The target is CIC11C00000002509, a protein from the yeast [Candida] intermedia, and the sequence used here may be just one domain of it.

Target sequence: MDAASVRVNSTTLREFAGRIVRVVGKVESFDGASELARLNAGGPVDVLVPPGSHLEEGKIYEIIGKASVSDFKINAYSMLEVSDNTNLDVANKLATYVQKVPELFYST

The starting binder is a helical minibinder of 94 residues: NEKEKEEMRLAYTLGLELIYLYYGLRIKNAKSKKEKAKIKKDMKKELNREKKFFKKEMKKAEKGEEIDEAFKYFTAKQTSLALKLEDMFDKDFD

Modelled complex:
């Protein structure tokens, strides 16, 4: 498994501040002026997108980025729009459950 | 058709992670070294099957062939594994 990125959701994100994280969530709002998106990934997750980018409200994205140690926002560098049929419930549960068997997903 | 290829890659990755989690929990709950070894062997077989299927379908996508059946396969896999995991976690709390 790719030890360079950690699958997270709203409830596990804080544990991985400073790391490269991966989250799947549905966009609830996007403010182009601040380049800040709020996603729902088992709760709220804030994502800062690269300048000139935008995320569409109501769409589902997989976001890869660095979780800020100061405010836990994800500084995104990869944003992939995925199908509305994407199983968000499965993705959110997976992010929670991987913490029960970290030895299969992470190495030091 | 780059969007479809990336969506398939996500679907495949979710499936792999669910396989790791399902078999990882079974390994963790196993009562003997022999049982653990069998579960690890089964997990390796499942991962290899999944990788072979993904590579085949990705090659089809690169040729412009339809991959709708791949999405059905991955979605069914995700659903099946998620149900098994929910059952395991419910039993652990009872």
């Amino acid at each position: 498994m790719d030890a360079a990125s950690v699958r997270v959701n709203s409830t596990t994100l804080r544990e991985f501040a400073g790391r490269i994280v991966r989250v799947v969530g549905k966009v609830e709002s996007f403010d182009g002026a601040s380049e800040l998106a709020r996603l729902n990934a088992g709760g709220p997750v804030d994502v800062l997108v690269p300048p000139g980018s935008h995320l569409e409200e109501g769409k589902i994205y997989e976001i890869i980025g660095k979780a800020s140690v100061s405010d836990f926002k994800i500084n995104a560098y990869s944003m992939l729009e995925v199908s509305d049929n994407t199983n968000l419930d499965v993705a959110n549960k997976l992010a929670t459950y991987v913490q029960k068997v970290p030895e299969l997903f992470y190495s030091t | 058709n780059e969007k479809e290829k990336e969506e398939m890659r996500l679907a495949y990755t979710l499936g792999l992670e669910l396989i790791y989690l399902y078999y990882g929990l079974r390994i963790k709950n196993a009562k003997s070294k022999k049982e653990k070894a069998k579960i690890k062997k089964d997990m390796k077989k499942e991962l290899n099957r999944e990788k072979k299927f993904f590579k085949k379908e990705m090659k089809k996508a690169e040729k412009g062939e339809e991959i709708d059946e791949a999405f059905k396969y991955f979605t069914a896999k995700q659903t099946s594994l998620a149900l098994k995991l929910e059952d395991m976690f419910d039993k652990d709390f009872d």

The site is largely helical, with the target's Val90, Leu94, Tyr97 and Phe105 offering nonpolar surface alongside Lys93 and Lys100. The target's strands add Glu62, Leu80 and Glu81, and its loops add Arg7, Val82, Ser83 and Asn85. All structures and effects on binding here are computational judgments, drawn from a model's assessment of the interface rather than from measurement.

Each candidate carries substitutions in the binder and is compared with the parent, the best design up to that point.

What happens with L10H, where the binder's Leu10 rests against the target's Glu62 and Val82? The modelled interaction gets stronger. His10 keeps both contacts and adds a hydrogen bond to Glu62, which suggests that a polar ring suits this acidic neighbor better than plain hydrocarbon does. This candidate becomes the parent.

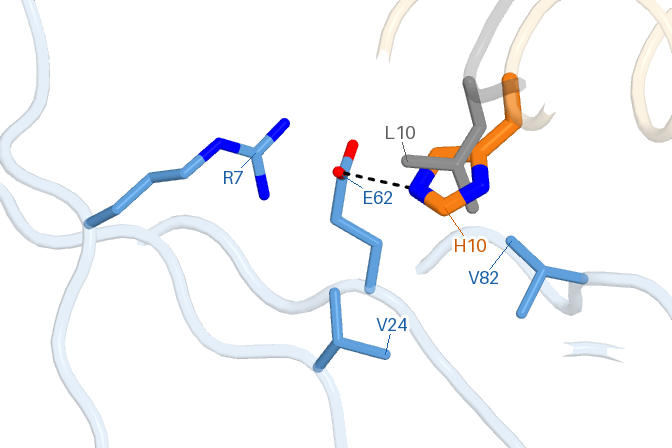
L10H is shown near Arg7, Glu62 and Val82 of the target, with the old side chain gray, the new one orange and target residues blue. In every panel, a dashed line is a polar contact in that particular model; some don't hold up in repeat predictions, and the text doesn't count them.

The binder's Tyr20 lies against the target's Met1, so what comes of removing its hydroxyl with Y20F? The substitution is predicted to be harmless but brings no gain, and the parent stays. Phe20 only grazes the target's Leu104 and Phe105, and the hydroxyl appears dispensable.

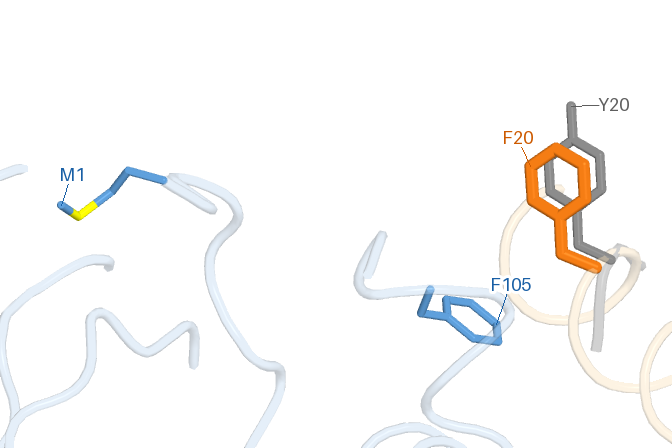
Y20F is shown with the target's Met1 and Phe105.

How does A82L fare, enlarging a binder alanine that touches the target's Val90? It is computed to be neutral and is not kept. Leu82 reaches the target's Lys93 and Tyr97 as well as Val90, so a wider reach does not by itself make a better design.

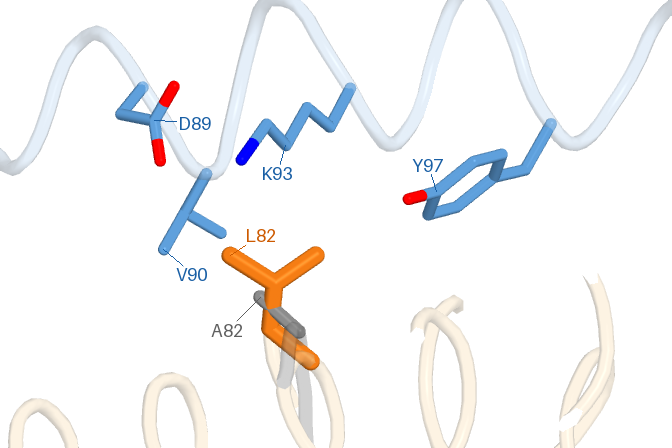
A82L appears beside the target's Asp89, Val90, Lys93 and Tyr97.

What if L14Y, E17F and F89E come together? In the parent, Leu14 touches the target's Leu94, Glu17 forms a salt bridge with its Arg7, and Phe89 lies against its Tyr97 and Lys100. The combination is computed to be strongly unfavorable, and the binder can no longer be placed reliably. Losing a charge pair and an aromatic contact could explain this, but no single substitution can be blamed.

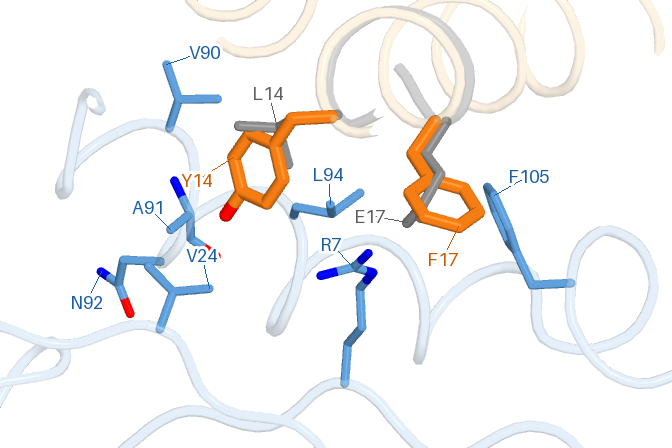
E17F and L14Y are shown among target residues including Arg7, Val90, Leu94 and Phe105.

And what of E17H, L18P and L21I, all in the binder's first helix? They replace the glutamate paired with the target's Arg7, a leucine on its Leu94, and another on its Tyr97 and Phe105. The modelled interaction gets much weaker, leaving no trustworthy arrangement to inspect. Proline tends to disrupt helices, and the missing negative charge may add to the damage.

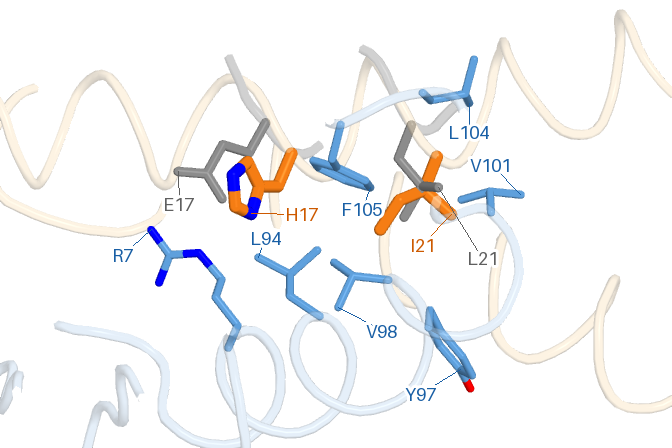
L21I and E17H are drawn with the target's Arg7, Leu94, Tyr97 and Phe105.

The binder's Leu18 touches the target's Leu94, while its Lys72 has no consistent partner, so what do L18F and K72N do? They are predicted to be helpful, and both pass into the parent. Phe18 spans the target's Val90 and Leu94, and the binder's Leu21 picks up the target's Val98 and Val101. Asn72 has no settled contact here, making the broad aromatic ring the likelier contributor, though the two are not tested apart.

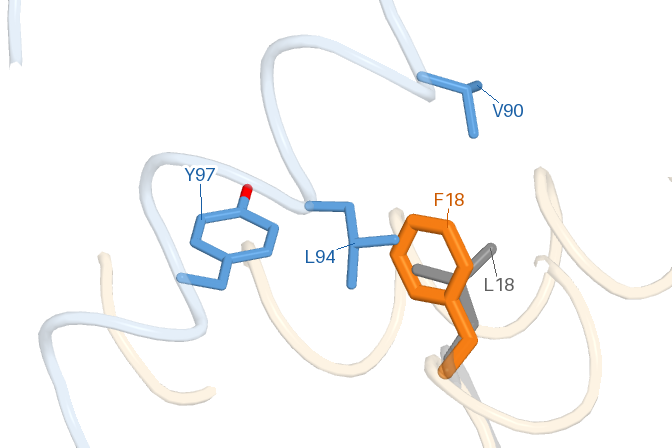
L18F is shown against the target's Val90, Leu94 and Tyr97.

What follows from F18I, T79A and F93Y? The binder's Phe18 covers the target's Val90 and Leu94, whereas Thr79 only brushes the target's Asn87 and Val90, and Phe93 its Lys100. This candidate is computed to be unfavorable. Ile18 retains Leu94 alone, and the other two positions remain marginal, so reduced coverage of the nonpolar patch is a plausible cause.

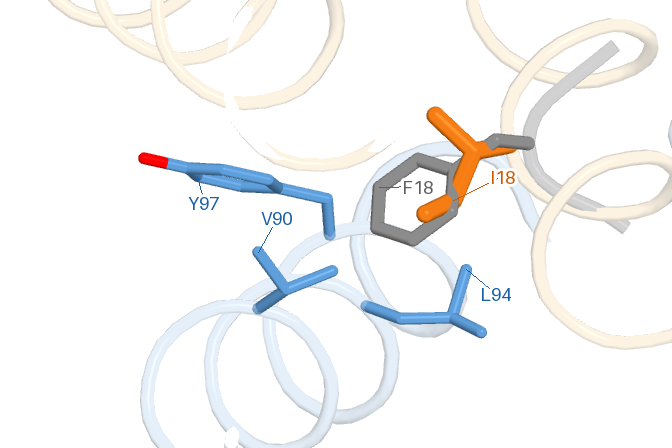
F18I is shown against the target's Val90, Leu94 and Tyr97.

In the binder's third helix, Leu85 leans on the target's Tyr97 and Glu86 pairs with its Lys93; how do L85T and E86L turn out? They are predicted to be very harmful. Both new side chains touch Tyr97, but the salt bridge is gone. That loss may be the reason, although threonine is also less comfortable in a helix than leucine.

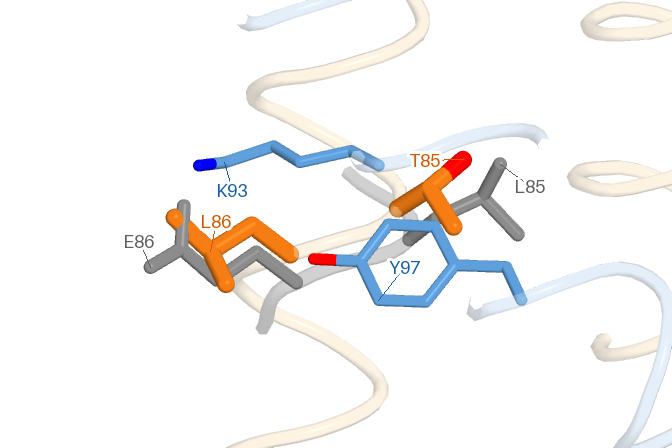
E86L and L85T appear with the target's Lys93 and Tyr97.

What does Y20Q do, with the binder's Tyr20 now just skimming the target's Leu104 and Phe105? The modelled interaction stays about the same, and so the parent is retained. Gln20 makes only glancing contact with Phe105. With phenylalanine and glutamine both tolerated, this position seems to contribute little.

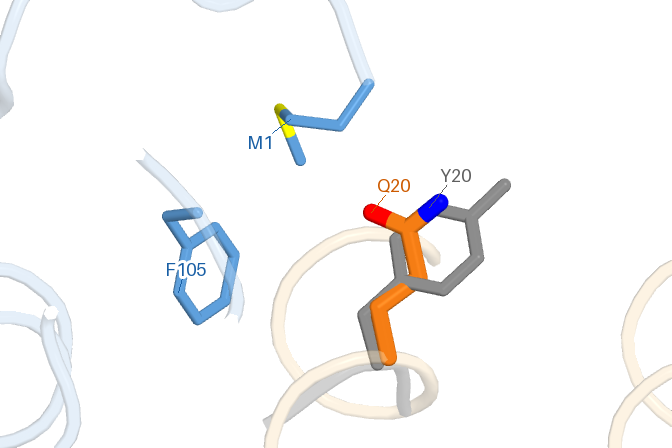
Y20Q is drawn near the target's Met1 and Phe105.

How about L21I with E86W? The binder's Leu21 nestles among the target's Tyr97, Val98, Val101 and Phe105, and Glu86 bridges to the target's Lys93. The pair is computed to be unfavorable. Ile21 keeps the same neighbors, while Trp86 makes scant contact with Lys93 and Tyr97. The bridge from the binder's Lys28 to the target's Glu103 also disappears, so lost charge pairing is a reasonable suspect.

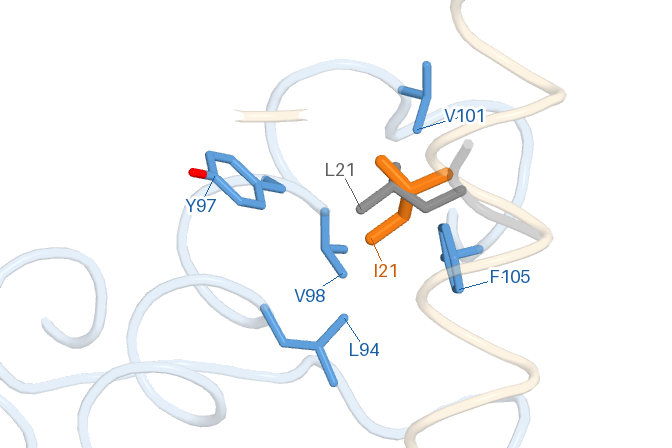
L21I is shown among the target's Leu94, Tyr97, Val98, Val101 and Phe105.

What happens when E7K reverses the charge of a binder residue lying against the target's Ser83? The substitution is computed to be favorable and is carried forward. Lys7 forms a salt bridge with the target's Glu81 and lies along both Glu81 and Val82. A positive side chain probably suits this acidic spot better than a second carboxylate does.

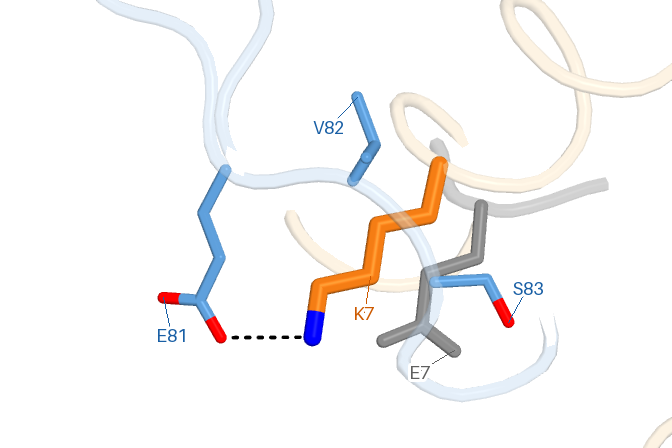
E7K appears beside the target's Glu81, Val82 and Ser83.

Where do L14E, Q78L and A82F lead? Beforehand, the binder's Leu14 touches the target's Leu94, and its Gln78 and Ala82 meet the target's Val90, the glutamine only faintly. The modelled interaction gets far weaker, and no dependable placement emerges. A charge beside nonpolar surface, or crowding by phenylalanine, might be responsible, but there are no reliable contacts to check.

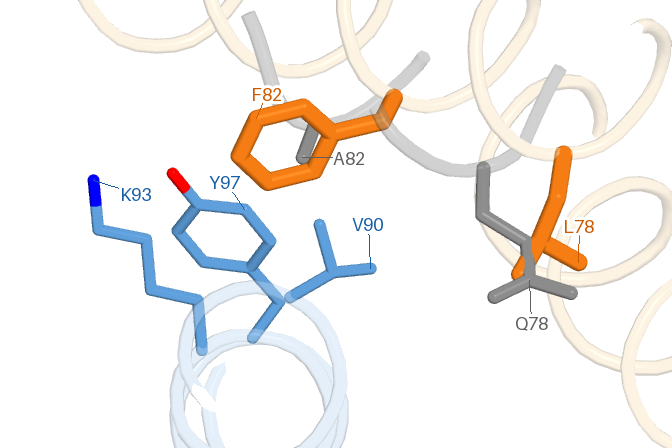
A82F and Q78L are shown with the target's Val90, Lys93 and Tyr97.

The binder's Glu17 and Glu86 pair with the target's Arg7 and Lys93, respectively, so what should we expect of E17K and E86I? They are predicted to be severely harmful, and the binder's position becomes uncertain. The likely reason is that both acidic partners vanish at once, with one replaced by a charge that would repel Arg7.

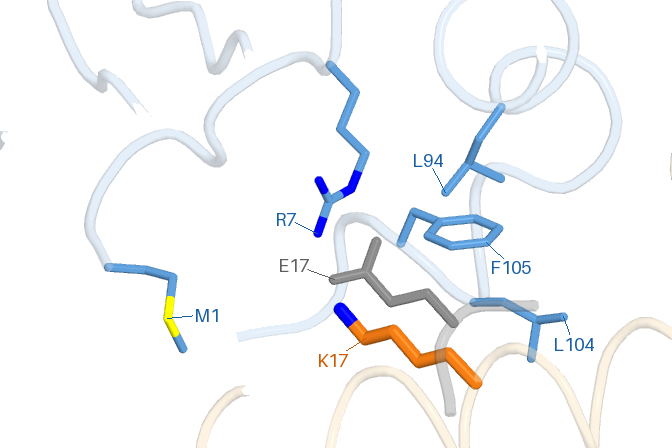
E17K is drawn with the target's Met1, Arg7, Leu94 and Phe105.

What about L14E with F89S, replacing a leucine on the target's Leu94 and a phenylalanine on its Tyr97 and Lys100? The modelled interaction gets weaker. Glu14 gains a salt bridge to the target's Arg7 but also sits near its Glu62, while Ser89 finds no lasting partner. Repulsion and lost packing may together outweigh the new bridge.

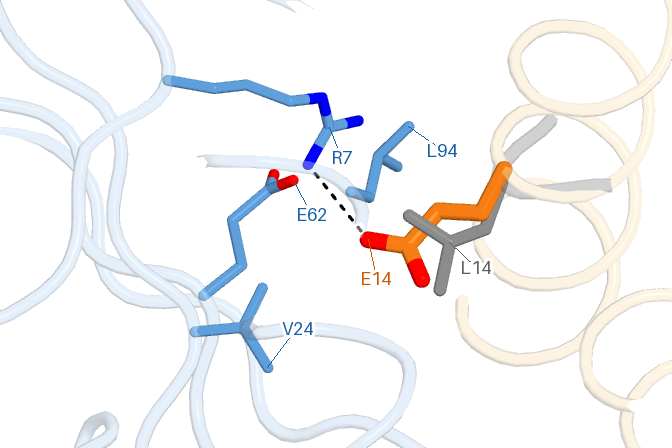
L14E is shown among the target's Arg7, Val24, Glu62 and Leu94.

How do K3Q, A82V and F89V fare together? The binder's Lys3 pairs with the target's Glu81, Ala82 touches the target's Val90, and Phe89 covers its Tyr97 and Lys100. The set is predicted to be harmful. Gln3 now hydrogen bonds to Glu81, and both valines keep their predecessors' partners. Giving up a charge pair and shrinking an aromatic side chain could each carry a cost.

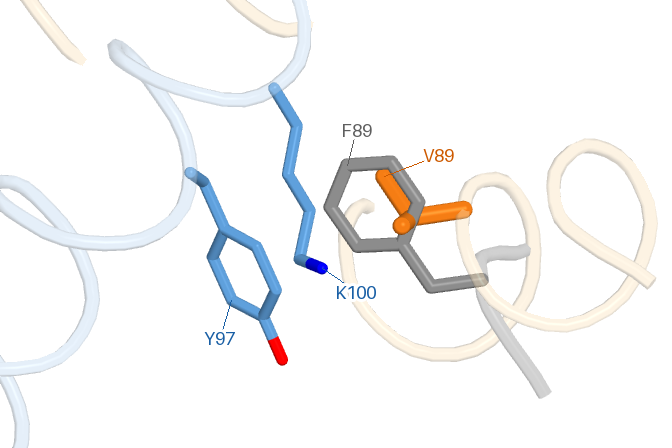
F89V appears against the target's Tyr97 and Lys100.

What comes of placing two isoleucines with H10I and F18I? The binder's His10 hydrogen bonds to the target's Glu62 and touches its Leu80 and Val82, while Phe18 spans the target's Val90 and Leu94. The result is computed to be unfavorable. Ile10 keeps the packing but cannot make the hydrogen bond, and Ile18 again misses Val90. Either loss would fit the earlier results at these positions.

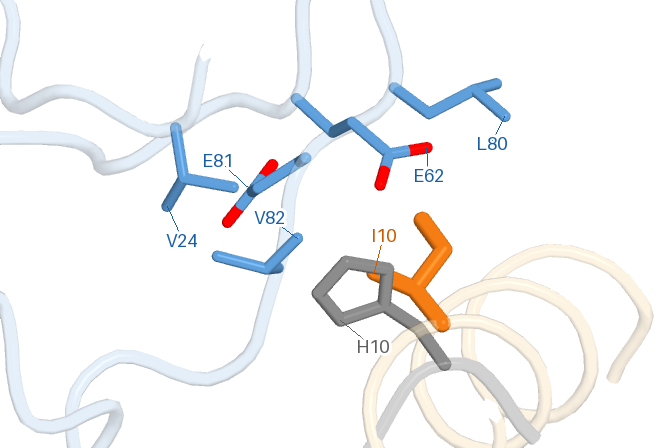
H10I is drawn with the target's Glu62, Leu80, Glu81 and Val82.

And L14M, T75R and Q78K? In the parent, Leu14 touches the target's Leu94, Thr75 hydrogen bonds to the backbone of its Asn85, and Gln78 grazes its Val90. The modelled interaction gets stronger, and all three substitutions are kept. Met14 reaches the target's Ala91 as well as Leu94, Arg75 rests against Asn85, and Lys78 remains peripheral. Flexible methionine may fill the nonpolar space better, though its share cannot be separated from the others.

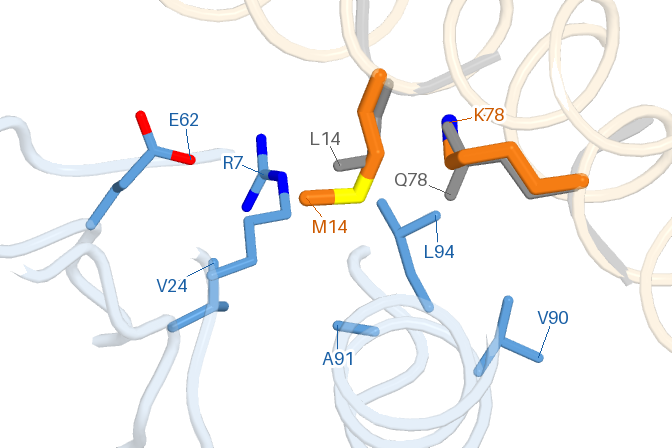
L14M and Q78K are shown near target residues including Val90, Ala91 and Leu94.

What do K7N and M14I do, given that the binder's Lys7 pairs with the target's Glu81 and Met14 meets the target's Ala91 and Leu94? This candidate is computed to be highly unfavorable. Asn7 hardly reaches the target's Glu81, Val82 and Ser83, and Ile14 loses Ala91. The binder's Phe71 and Asn72 also let go of the target's Asn85, so several losses probably add up.

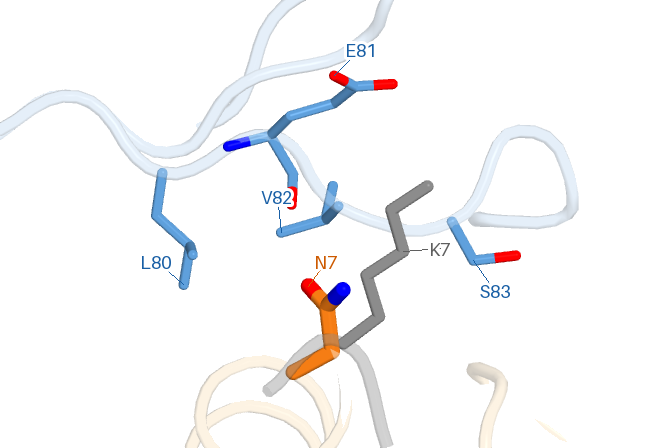
K7N appears beside the target's Leu80, Glu81, Val82 and Ser83.

What is the effect of L85V, which shortens a binder side chain resting on the target's Tyr97? It is predicted to make little difference and is not adopted. Val85 still touches Tyr97, suggesting that a smaller nonpolar residue suffices.

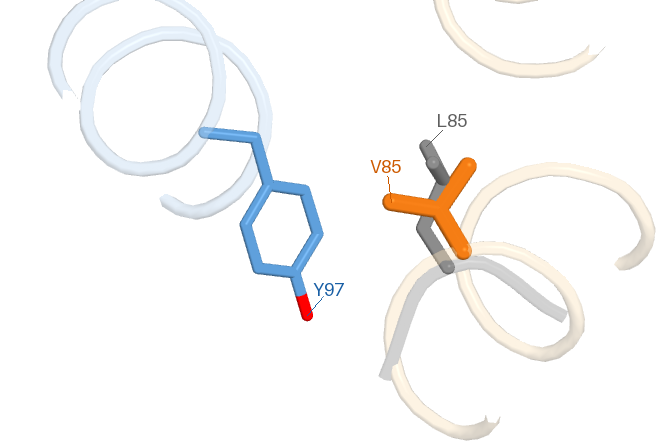
L85V is shown with the target's Tyr97.

The best design therefore carries E7K, L10H, L14M, L18F, K72N, T75R and Q78K. Its modelled interaction is far stronger than that of the starting binder, and its interface is predicted with confidence.

Final sequence: NEKEKEKMRHAYTMGLEFIYLYYGLRIKNAKSKKEKAKIKKDMKKELNREKKFFKKEMKKAEKGEEIDEAFNYFRAKKTSLALKLEDMFDKDFD

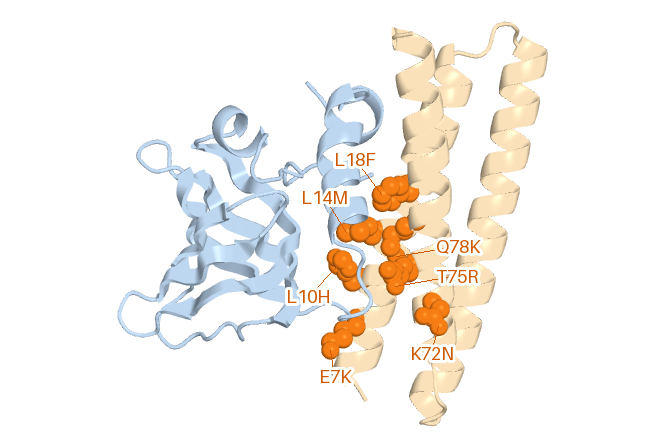
The whole final complex shows the target in pale blue and the binder in pale orange, with side chains that differ from the start as orange spheres.

So what does this target want from a binder? Opposite its acidic strand residues, the predictions favor lysine at binder position 7 to pair with Glu81, and histidine at position 10 to hydrogen bond with Glu62. These are the firmest lessons, because each comes from a lone substitution. Along the target's helical surface they favor roomy nonpolar side chains: the binder's Met14 on Ala91 and Leu94, its Phe18 on Val90 and Leu94, its Leu21 on Tyr97 and Phe105, and its Phe89 on Tyr97 and Lys100. They also favor keeping the salt bridges from the binder's Lys3, Glu17 and Glu86 to the target's Glu81, Arg7 and Lys93, respectively. The evidence for this packing and these bridges comes from combined substitutions and is less certain.

Binder positions 20, 82 and 85 tolerate the single substitutions tried, with no predicted gain. The candidates that fare worse suggest avoiding the removal of those charge pairs, an acid at position 14, smaller side chains at positions 18 and 89, and proline within the first helix.